The starting design is a 94-residue minibinder, modelled with its fourth helix lying against a DUF302 domain-containing protein from the PVC group.

Target sequence: MPTQLTAEDARQSLNAHVAAKGAEVFDKYGPHIGWKELQQILKDDDCVRYPCEIVFDSTRLQPGELANPVPKGAQPGDGFTMFVHPLFMTQLAQVPAVVLYQLVLVNYGVFASADDAETYGAAALGLSKDEYYARLCSLADELASCGCA

Starting design: SKLFDEIKKFLERKFAEMPNLEPMKIMEKETFEALDKAKSGKEFKKSALKVAEKTLERIENSGLSQDTKIALRIKTEIFHDELKKFVSEEIAKQ

Here is the predicted structure of the unmutated complex.
Amino acid sequence: MPTQLTAEDARQSLNAHVAAKGAEVFDKYGPHIGWKELQQILKDDDCVRYPCEIVFDSTRLQPGELANPVPKGAQPGDGFTMFVHPLFMTQLAQVPAVVLYQLVLVNYGVFASADDAETYGAAALGLSKDEYYARLCSLADELASCGCA
Amino acid sequence: SKLFDEIKKFLERKFAEMPNLEPMKIMEKETFEALDKAKSGKEFKKSALKVAEKTLERIENSGLSQDTKIALRIKTEIFHDELKKFVSEEIAKQ
């Protein structure tokens, strides 16, 4: 029986793939990924498919949004600007958690789900998905409680 | 060279697993052409990315069903990541 080509099977394969890619990031740059390690990850063409640079600027963010990758042009190869909320300029240690979530969108585009992003980021940081999600929620709460953004 | 021989073997294994659909056949042809023309592993990685980008465009512009387009796009993305990793690892060995 030939295996049928289905979108659902492909999405499951993508999730398994991003788990493996996250584990590779942890193996190469962990167990403690801070700002310096993140800069190395963003220059490592085995971790990022397209050029991506961080800018601390909230003008391209929705209220409550921690980070958002914005294409520089019509083609993925034109690269992305990763907008990160300026609150995190004084908390650079927290930036890897918010950026790693978004890297899945940079690498795989609209076919990646929130679950894929959680899977990847958790694996990269050596956390369970529950721990990673809780960390992201805590950062979002910090942003909301600041109110100054 | 040893590097390019190993890349060729990797490609043969991976393309044997690919769906027998036009965009994937063209990707296979163009990937082997890129390997034949490359002067280094790094040059090949750049060319292979361009082949993957063209393949994604062909898939999107095809008359294939939306389910098939999603499946082929994901397979292309995974293939490219695996190829890139394989080439990087082989460069490190050489």

The early turns of that helix, from Asp67 to Lys75, meet target Leu5, Ala7, Arg11 and Phe111. Further along, binder Glu77 and Asp81 both form salt bridges with target Arg49, and binder Lys85 pairs with target Glu24. The binder's third helix adds Lys45 and Leu49, which reach target Asp45 and Arg49.

All structures and effects on binding here are computed, not measured, and reflect how a structure prediction model judges the interface. Each round is compared with the parent sequence, the best design up to that point.

Round 1. What happens with glutamate in place of Asp81, in the binder's fourth helix?

Prediction: The modelled interaction gets weaker. Asp81 hydrogen-bonds to target His17 and Tyr108 while pairing with Arg49. Glutamate keeps that salt bridge and adds one to target Lys21, but loses both hydrogen bonds. Its extra methylene probably carries the carboxylate past the spot where they can form.

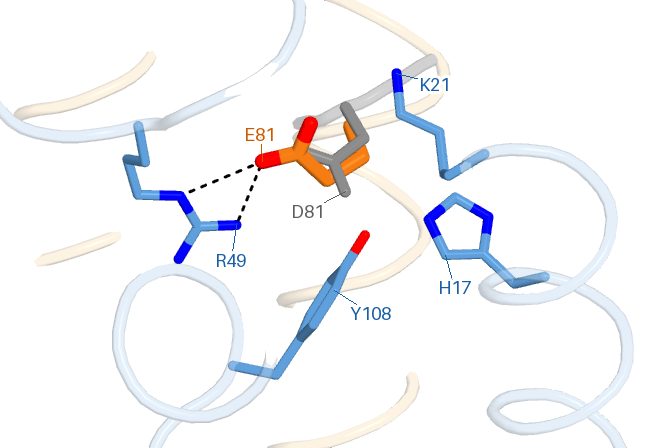
Glutamate (orange) in place of binder Asp81 (gray), with target His17, Lys21, Arg49 and Tyr108 in blue. Only one of the repeated predictions is pictured each time, with dashes for its possible hydrogen bonds; a bond that most other predictions lack is treated as absent in the text.

Round 2. How does glutamate in place of Asp67, early in the fourth helix, fare?

Prediction: The replacement is predicted to be tolerated, with no gain, so the parent sequence stays. Glutamate still rests against target Ala7 and also reaches Thr6. Binder His80 loses its hydrogen bond to target Arg49, at no evident net cost.

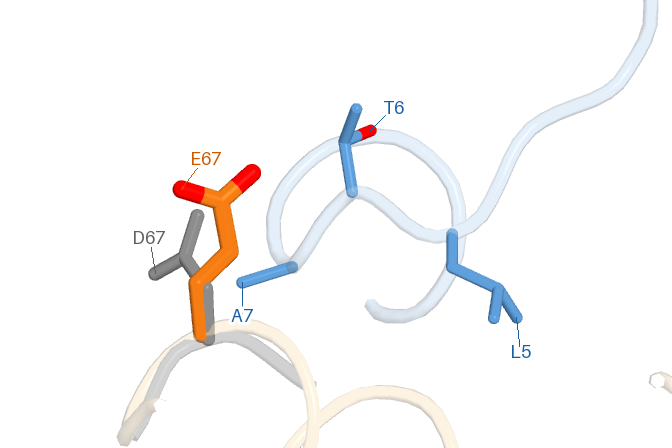
Glutamate in place of Asp67, with target Leu5, Thr6 and Ala7.

Round 3. What follows from arginine in place of Lys75 together with glutamate in place of Asp81?

Prediction: This design is predicted to bind far more weakly. Lys75 lies against target Leu5, whereas arginine only grazes Gln4. Glu81 again lacks the aspartate's hydrogen bonds, and binder His80 loses its bond to target Arg49. The drop exceeds that for Glu81 alone, suggesting that the arginine adds harm in this pairing.

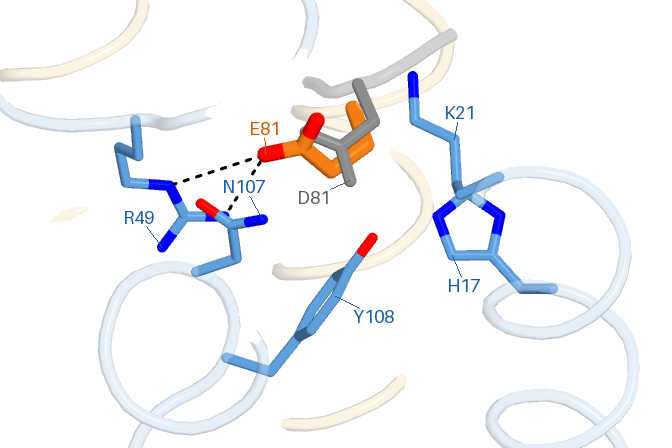
Glutamate in place of Asp81, with target His17, Lys21, Arg49 and Tyr108.

Round 4. What about isoleucine in place of both Asp67 and Arg73?

Prediction: The pair is predicted to be severely damaging. In the parent sequence these residues touch target Ala7 and Phe111, respectively. The variant cannot be placed reliably on the target, so there are no new contacts to interpret, and neither replacement can be blamed alone.

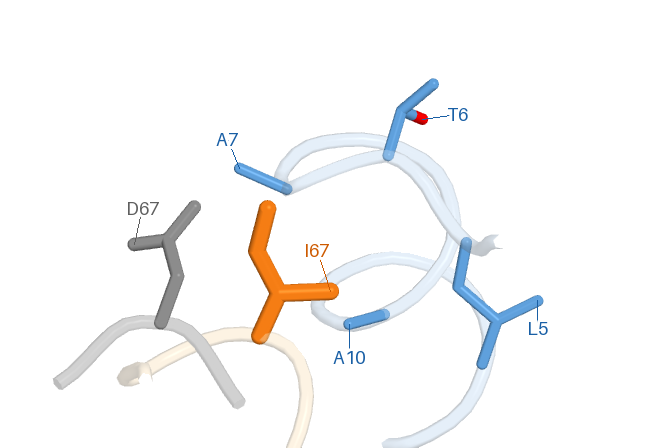
Isoleucine in place of Asp67, with target Leu5, Thr6, Ala7 and Ala10.

Round 5. What is the effect of lysine in place of Glu57, in the third helix, with glutamine in place of Arg73?

Prediction: The modelled interaction gets stronger, and both replacements enter the parent sequence. Position 57 has no lasting target contact before or after, and glutamine sits against target Phe111 as arginine did. Nearby, binder Asp67 gains a hydrogen bond to the backbone of target Ala7, while binder Ile74 leaves target Leu14 and takes over the Phe111 contact from binder Ile70. A small resettling of the helix may be responsible, but the credit cannot be divided between the replacements.

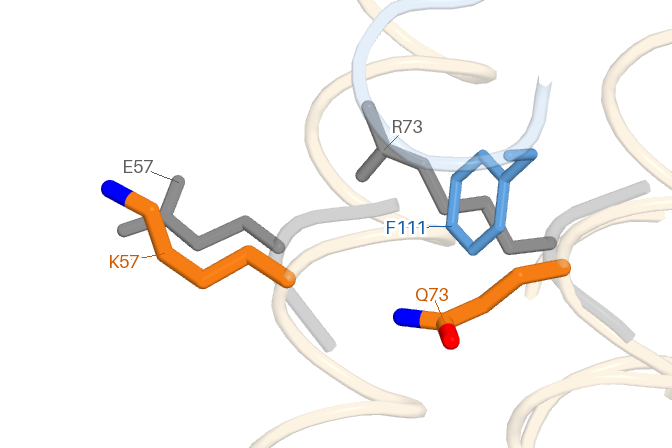
Glutamine in place of Arg73 and lysine in place of Glu57, with target Phe111.

Round 6. How does the design respond to isoleucine in place of Thr68, in the fourth helix?

Prediction: Predicted binding is about the same, and the parent sequence keeps threonine. Either side chain only brushes target Leu5, so the added hydrophobic surface probably has little to cover.

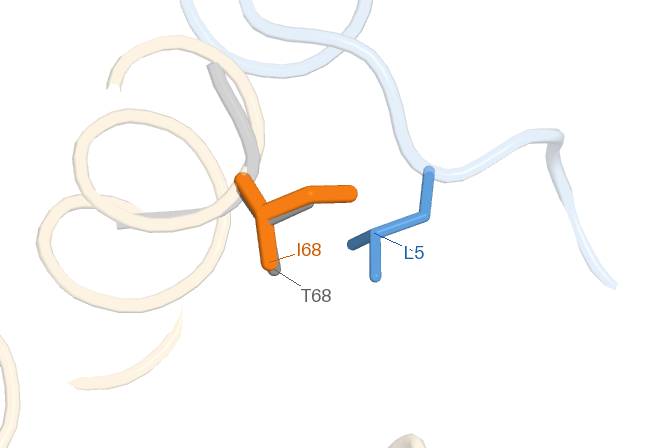
Isoleucine in place of Thr68, with target Leu5.

Round 7. What does proline in place of Ile70 do?

Prediction: It is predicted to be damaging. Isoleucine sits against target Ala7, while proline merely skims Ala7 and Phe111, and binder Asp67 no longer nestles against Ala7 either. Proline has a shorter reach and no backbone amide hydrogen, so it may both thin the contact and disturb the helix.

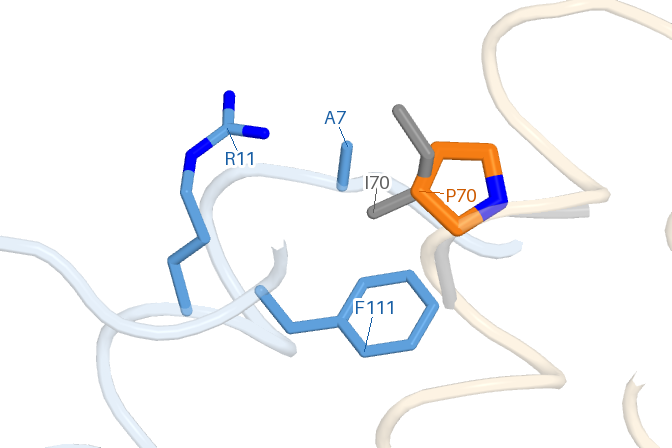
Proline in place of Ile70, with target Ala7, Arg11 and Phe111.

Round 8. What comes of leucine in place of Asp67?

Prediction: The modelled interaction gets much weaker. Leucine still touches target Ala7, but its side chain cannot make the aspartate's hydrogen bond to that residue's backbone. The negative charge goes too, and this round cannot separate the two losses.

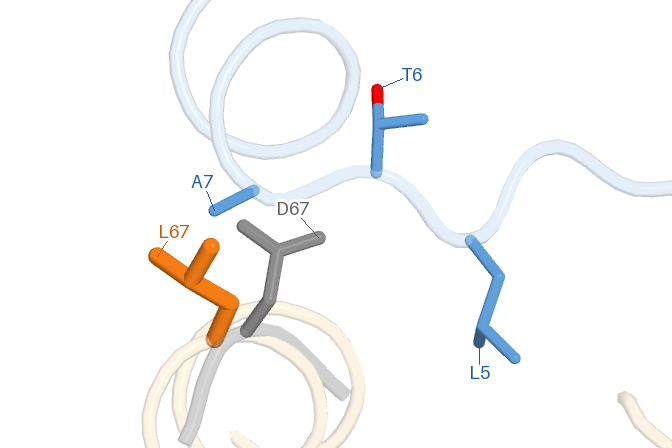
Leucine in place of Asp67, with target Leu5, Thr6 and Ala7.

Round 9. How does tyrosine in place of Asp67 compare with the parent sequence?

Prediction: The variant is predicted to bind much more weakly. Tyrosine covers target Thr6 as well as Ala7, but lacks the backbone hydrogen bond and the charge. Broader contact seems a poor substitute for an acidic side chain here.

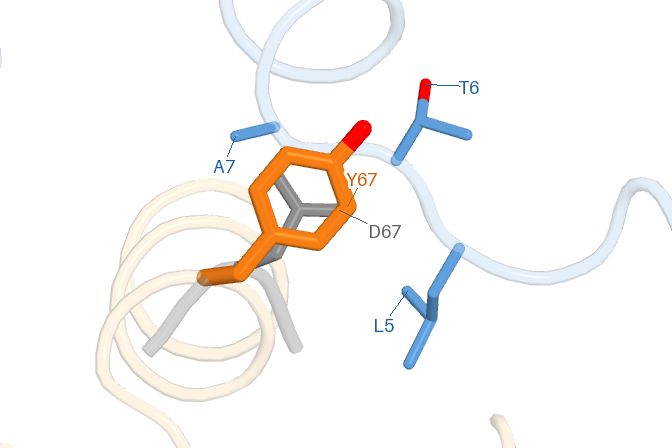
Tyrosine in place of Asp67, with target Leu5, Thr6 and Ala7.

Round 10. What happens with alanine in place of Glu77, midway along the fourth helix?

Prediction: The replacement is predicted to be advantageous and is carried forward. Alanine gives up the salt bridge to target Arg49 but keeps a backbone hydrogen bond with it, and still touches Tyr108. Binder Glu53 now meets target Tyr50 and binder Ile74 regains target Leu14, although binder His80 stops leaning on Arg49. Beside an aromatic ring, the carboxylate may cost more in lost hydration than its salt bridge repays, especially as binder Asp81 already pairs with Arg49.

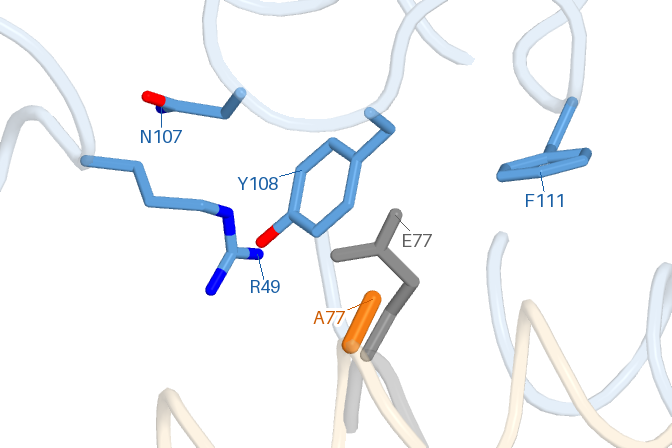
Alanine in place of Glu77, with target Arg49, Asn107, Tyr108 and Phe111.

Round 11. In this parent sequence, what does glutamate in place of Asp67 do?

Prediction: The modelled interaction is essentially unchanged, and aspartate stays. Glutamate touches target Ala7 without hydrogen-bonding to its backbone. Losing that bond is therefore unlikely to explain the leucine and tyrosine results by itself. Charge or polarity fits better, perhaps because acidic residues stabilize the start of a helix.

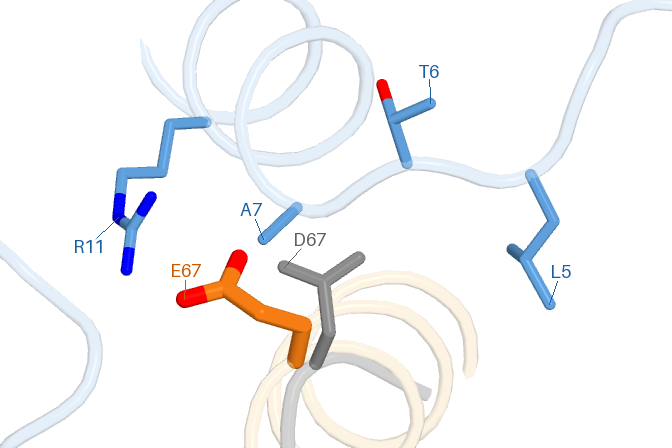
Glutamate in place of Asp67, with target Leu5, Thr6, Ala7 and Arg11.

Round 12. What follows from proline in place of Glu53 together with arginine in place of Lys85?

Prediction: Together they are predicted to be highly damaging. Arginine preserves the salt bridge to target Glu24. Proline, in the third helix, loses the glutamate's hydrogen bond to target Tyr50 and hardly reaches that residue, while binder Leu49 comes away from target Arg49 and Tyr50. Helix distortion by proline is plausible, though neither replacement is tested alone.

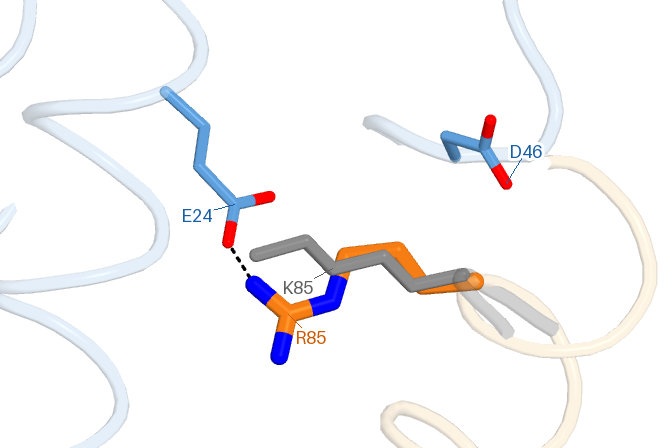
Arginine in place of Lys85, with target Glu24 and Asp46.

Round 13. How do phenylalanine in place of Ile74 and valine in place of Ser88 fare together?

Prediction: Far weaker binding is predicted. Ile74 fits among target Ala10, Arg11, Leu14 and Phe111, and binder Ser88 hydrogen-bonds to target Asp46. No trustworthy arrangement emerges for the variant. The ring may be too bulky, and valine has no hydroxyl to offer, but the cause remains unresolved.

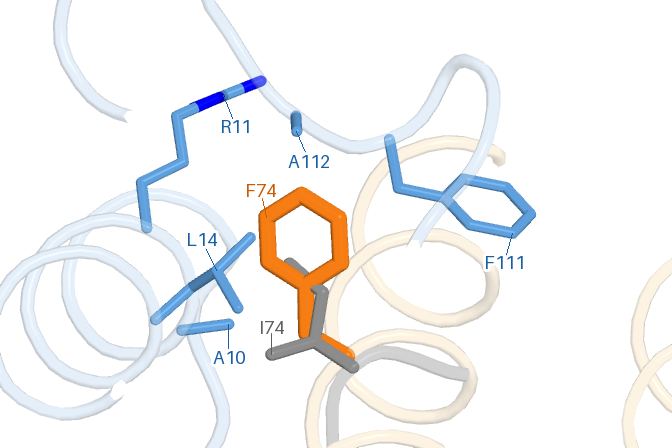
Phenylalanine in place of Ile74, with target Ala10, Arg11, Leu14 and Phe111.

Round 14. What comes of leucine in place of Ala77?

Prediction: The design is predicted to bind more tightly and becomes the parent sequence. Leucine loses the backbone hydrogen bond with target Arg49 but presses against Arg49 and Phe111 as well as Tyr108. Binder Lys45 also gains a salt bridge to target Asp46. The progression from glutamate to alanine to leucine suggests a site that prefers nonpolar side chains and has room for more than a methyl group.

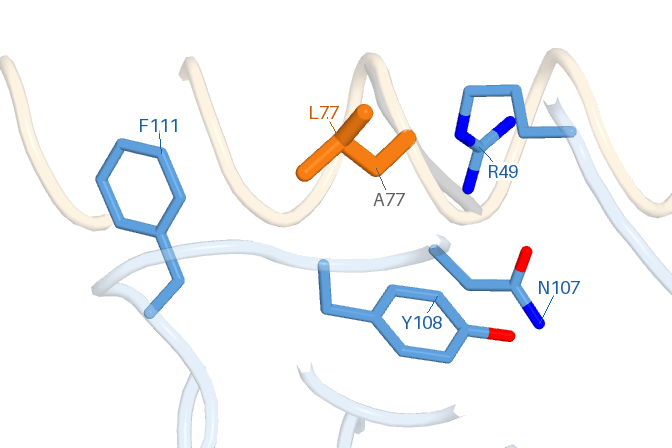
Leucine in place of Ala77, with target Arg49, Asn107, Tyr108 and Phe111.

Round 15. What is the effect of arginine in place of Asp81?

Prediction: The modelled interaction gets weaker, so aspartate is retained. Arginine hydrogen-bonds to target Tyr108 and the backbone of Asp46 and Cys47. However, it loses the His17 hydrogen bond and the Arg49 salt bridge, and brings positive charge near target Lys21. As with glutamate, new contacts apparently fail to make up for the aspartate's fit.

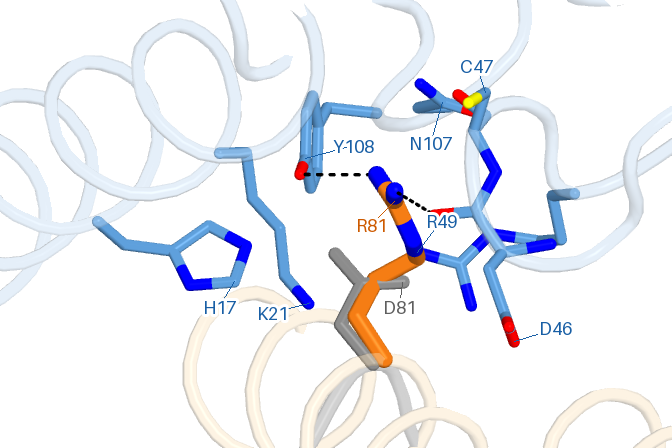
Arginine in place of Asp81, with target His17, Lys21, Asp46, Cys47, Arg49 and Tyr108.

The best design overall comes from round 14 and is predicted to bind far more tightly than the start, with a confidently modelled interface. It carries lysine in place of Glu57, glutamine in place of Arg73 and leucine in place of Glu77.

Final design: SKLFDEIKKFLERKFAEMPNLEPMKIMEKETFEALDKAKSGKEFKKSALKVAEKTLKRIENSGLSQDTKIALQIKTLIFHDELKKFVSEEIAKQ

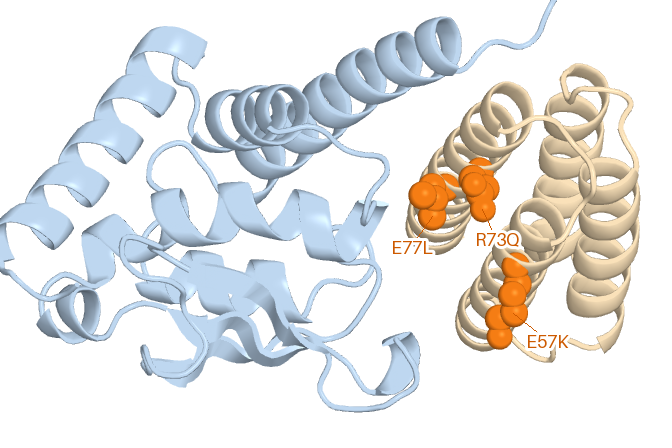
The final complex, with the target in pale blue, the binder in pale orange and the side chains that differ from the start as orange spheres.

Against this target, the predictions favor a helix that combines nonpolar contacts with well-placed acidic groups. Binder position 77 does best with leucine, set against target Arg49, Tyr108 and Phe111. Position 81 favors aspartate, whose length and charge appear to suit target His17, Tyr108 and Arg49 at once. Position 67 accepts either aspartate or glutamate.

Binder Ile70, Ile74 and Ile78 cover the target's helical surface from Ala7 to His17, and binder Lys75 lies against target Leu5. At the edges, binder Lys45, Glu53, Lys85 and Ser88 supply polar contacts whose individual worth is untested, while Lys57 and Gln73 are supported only as a pair.

The predictions argue against bulky hydrophobic residues at 67, longer side chains of either charge at 81, and proline in the contacting helices. They also caution against keeping a salt bridge for its own sake: the design improves on losing one at 77 and worsens despite gaining one at 81.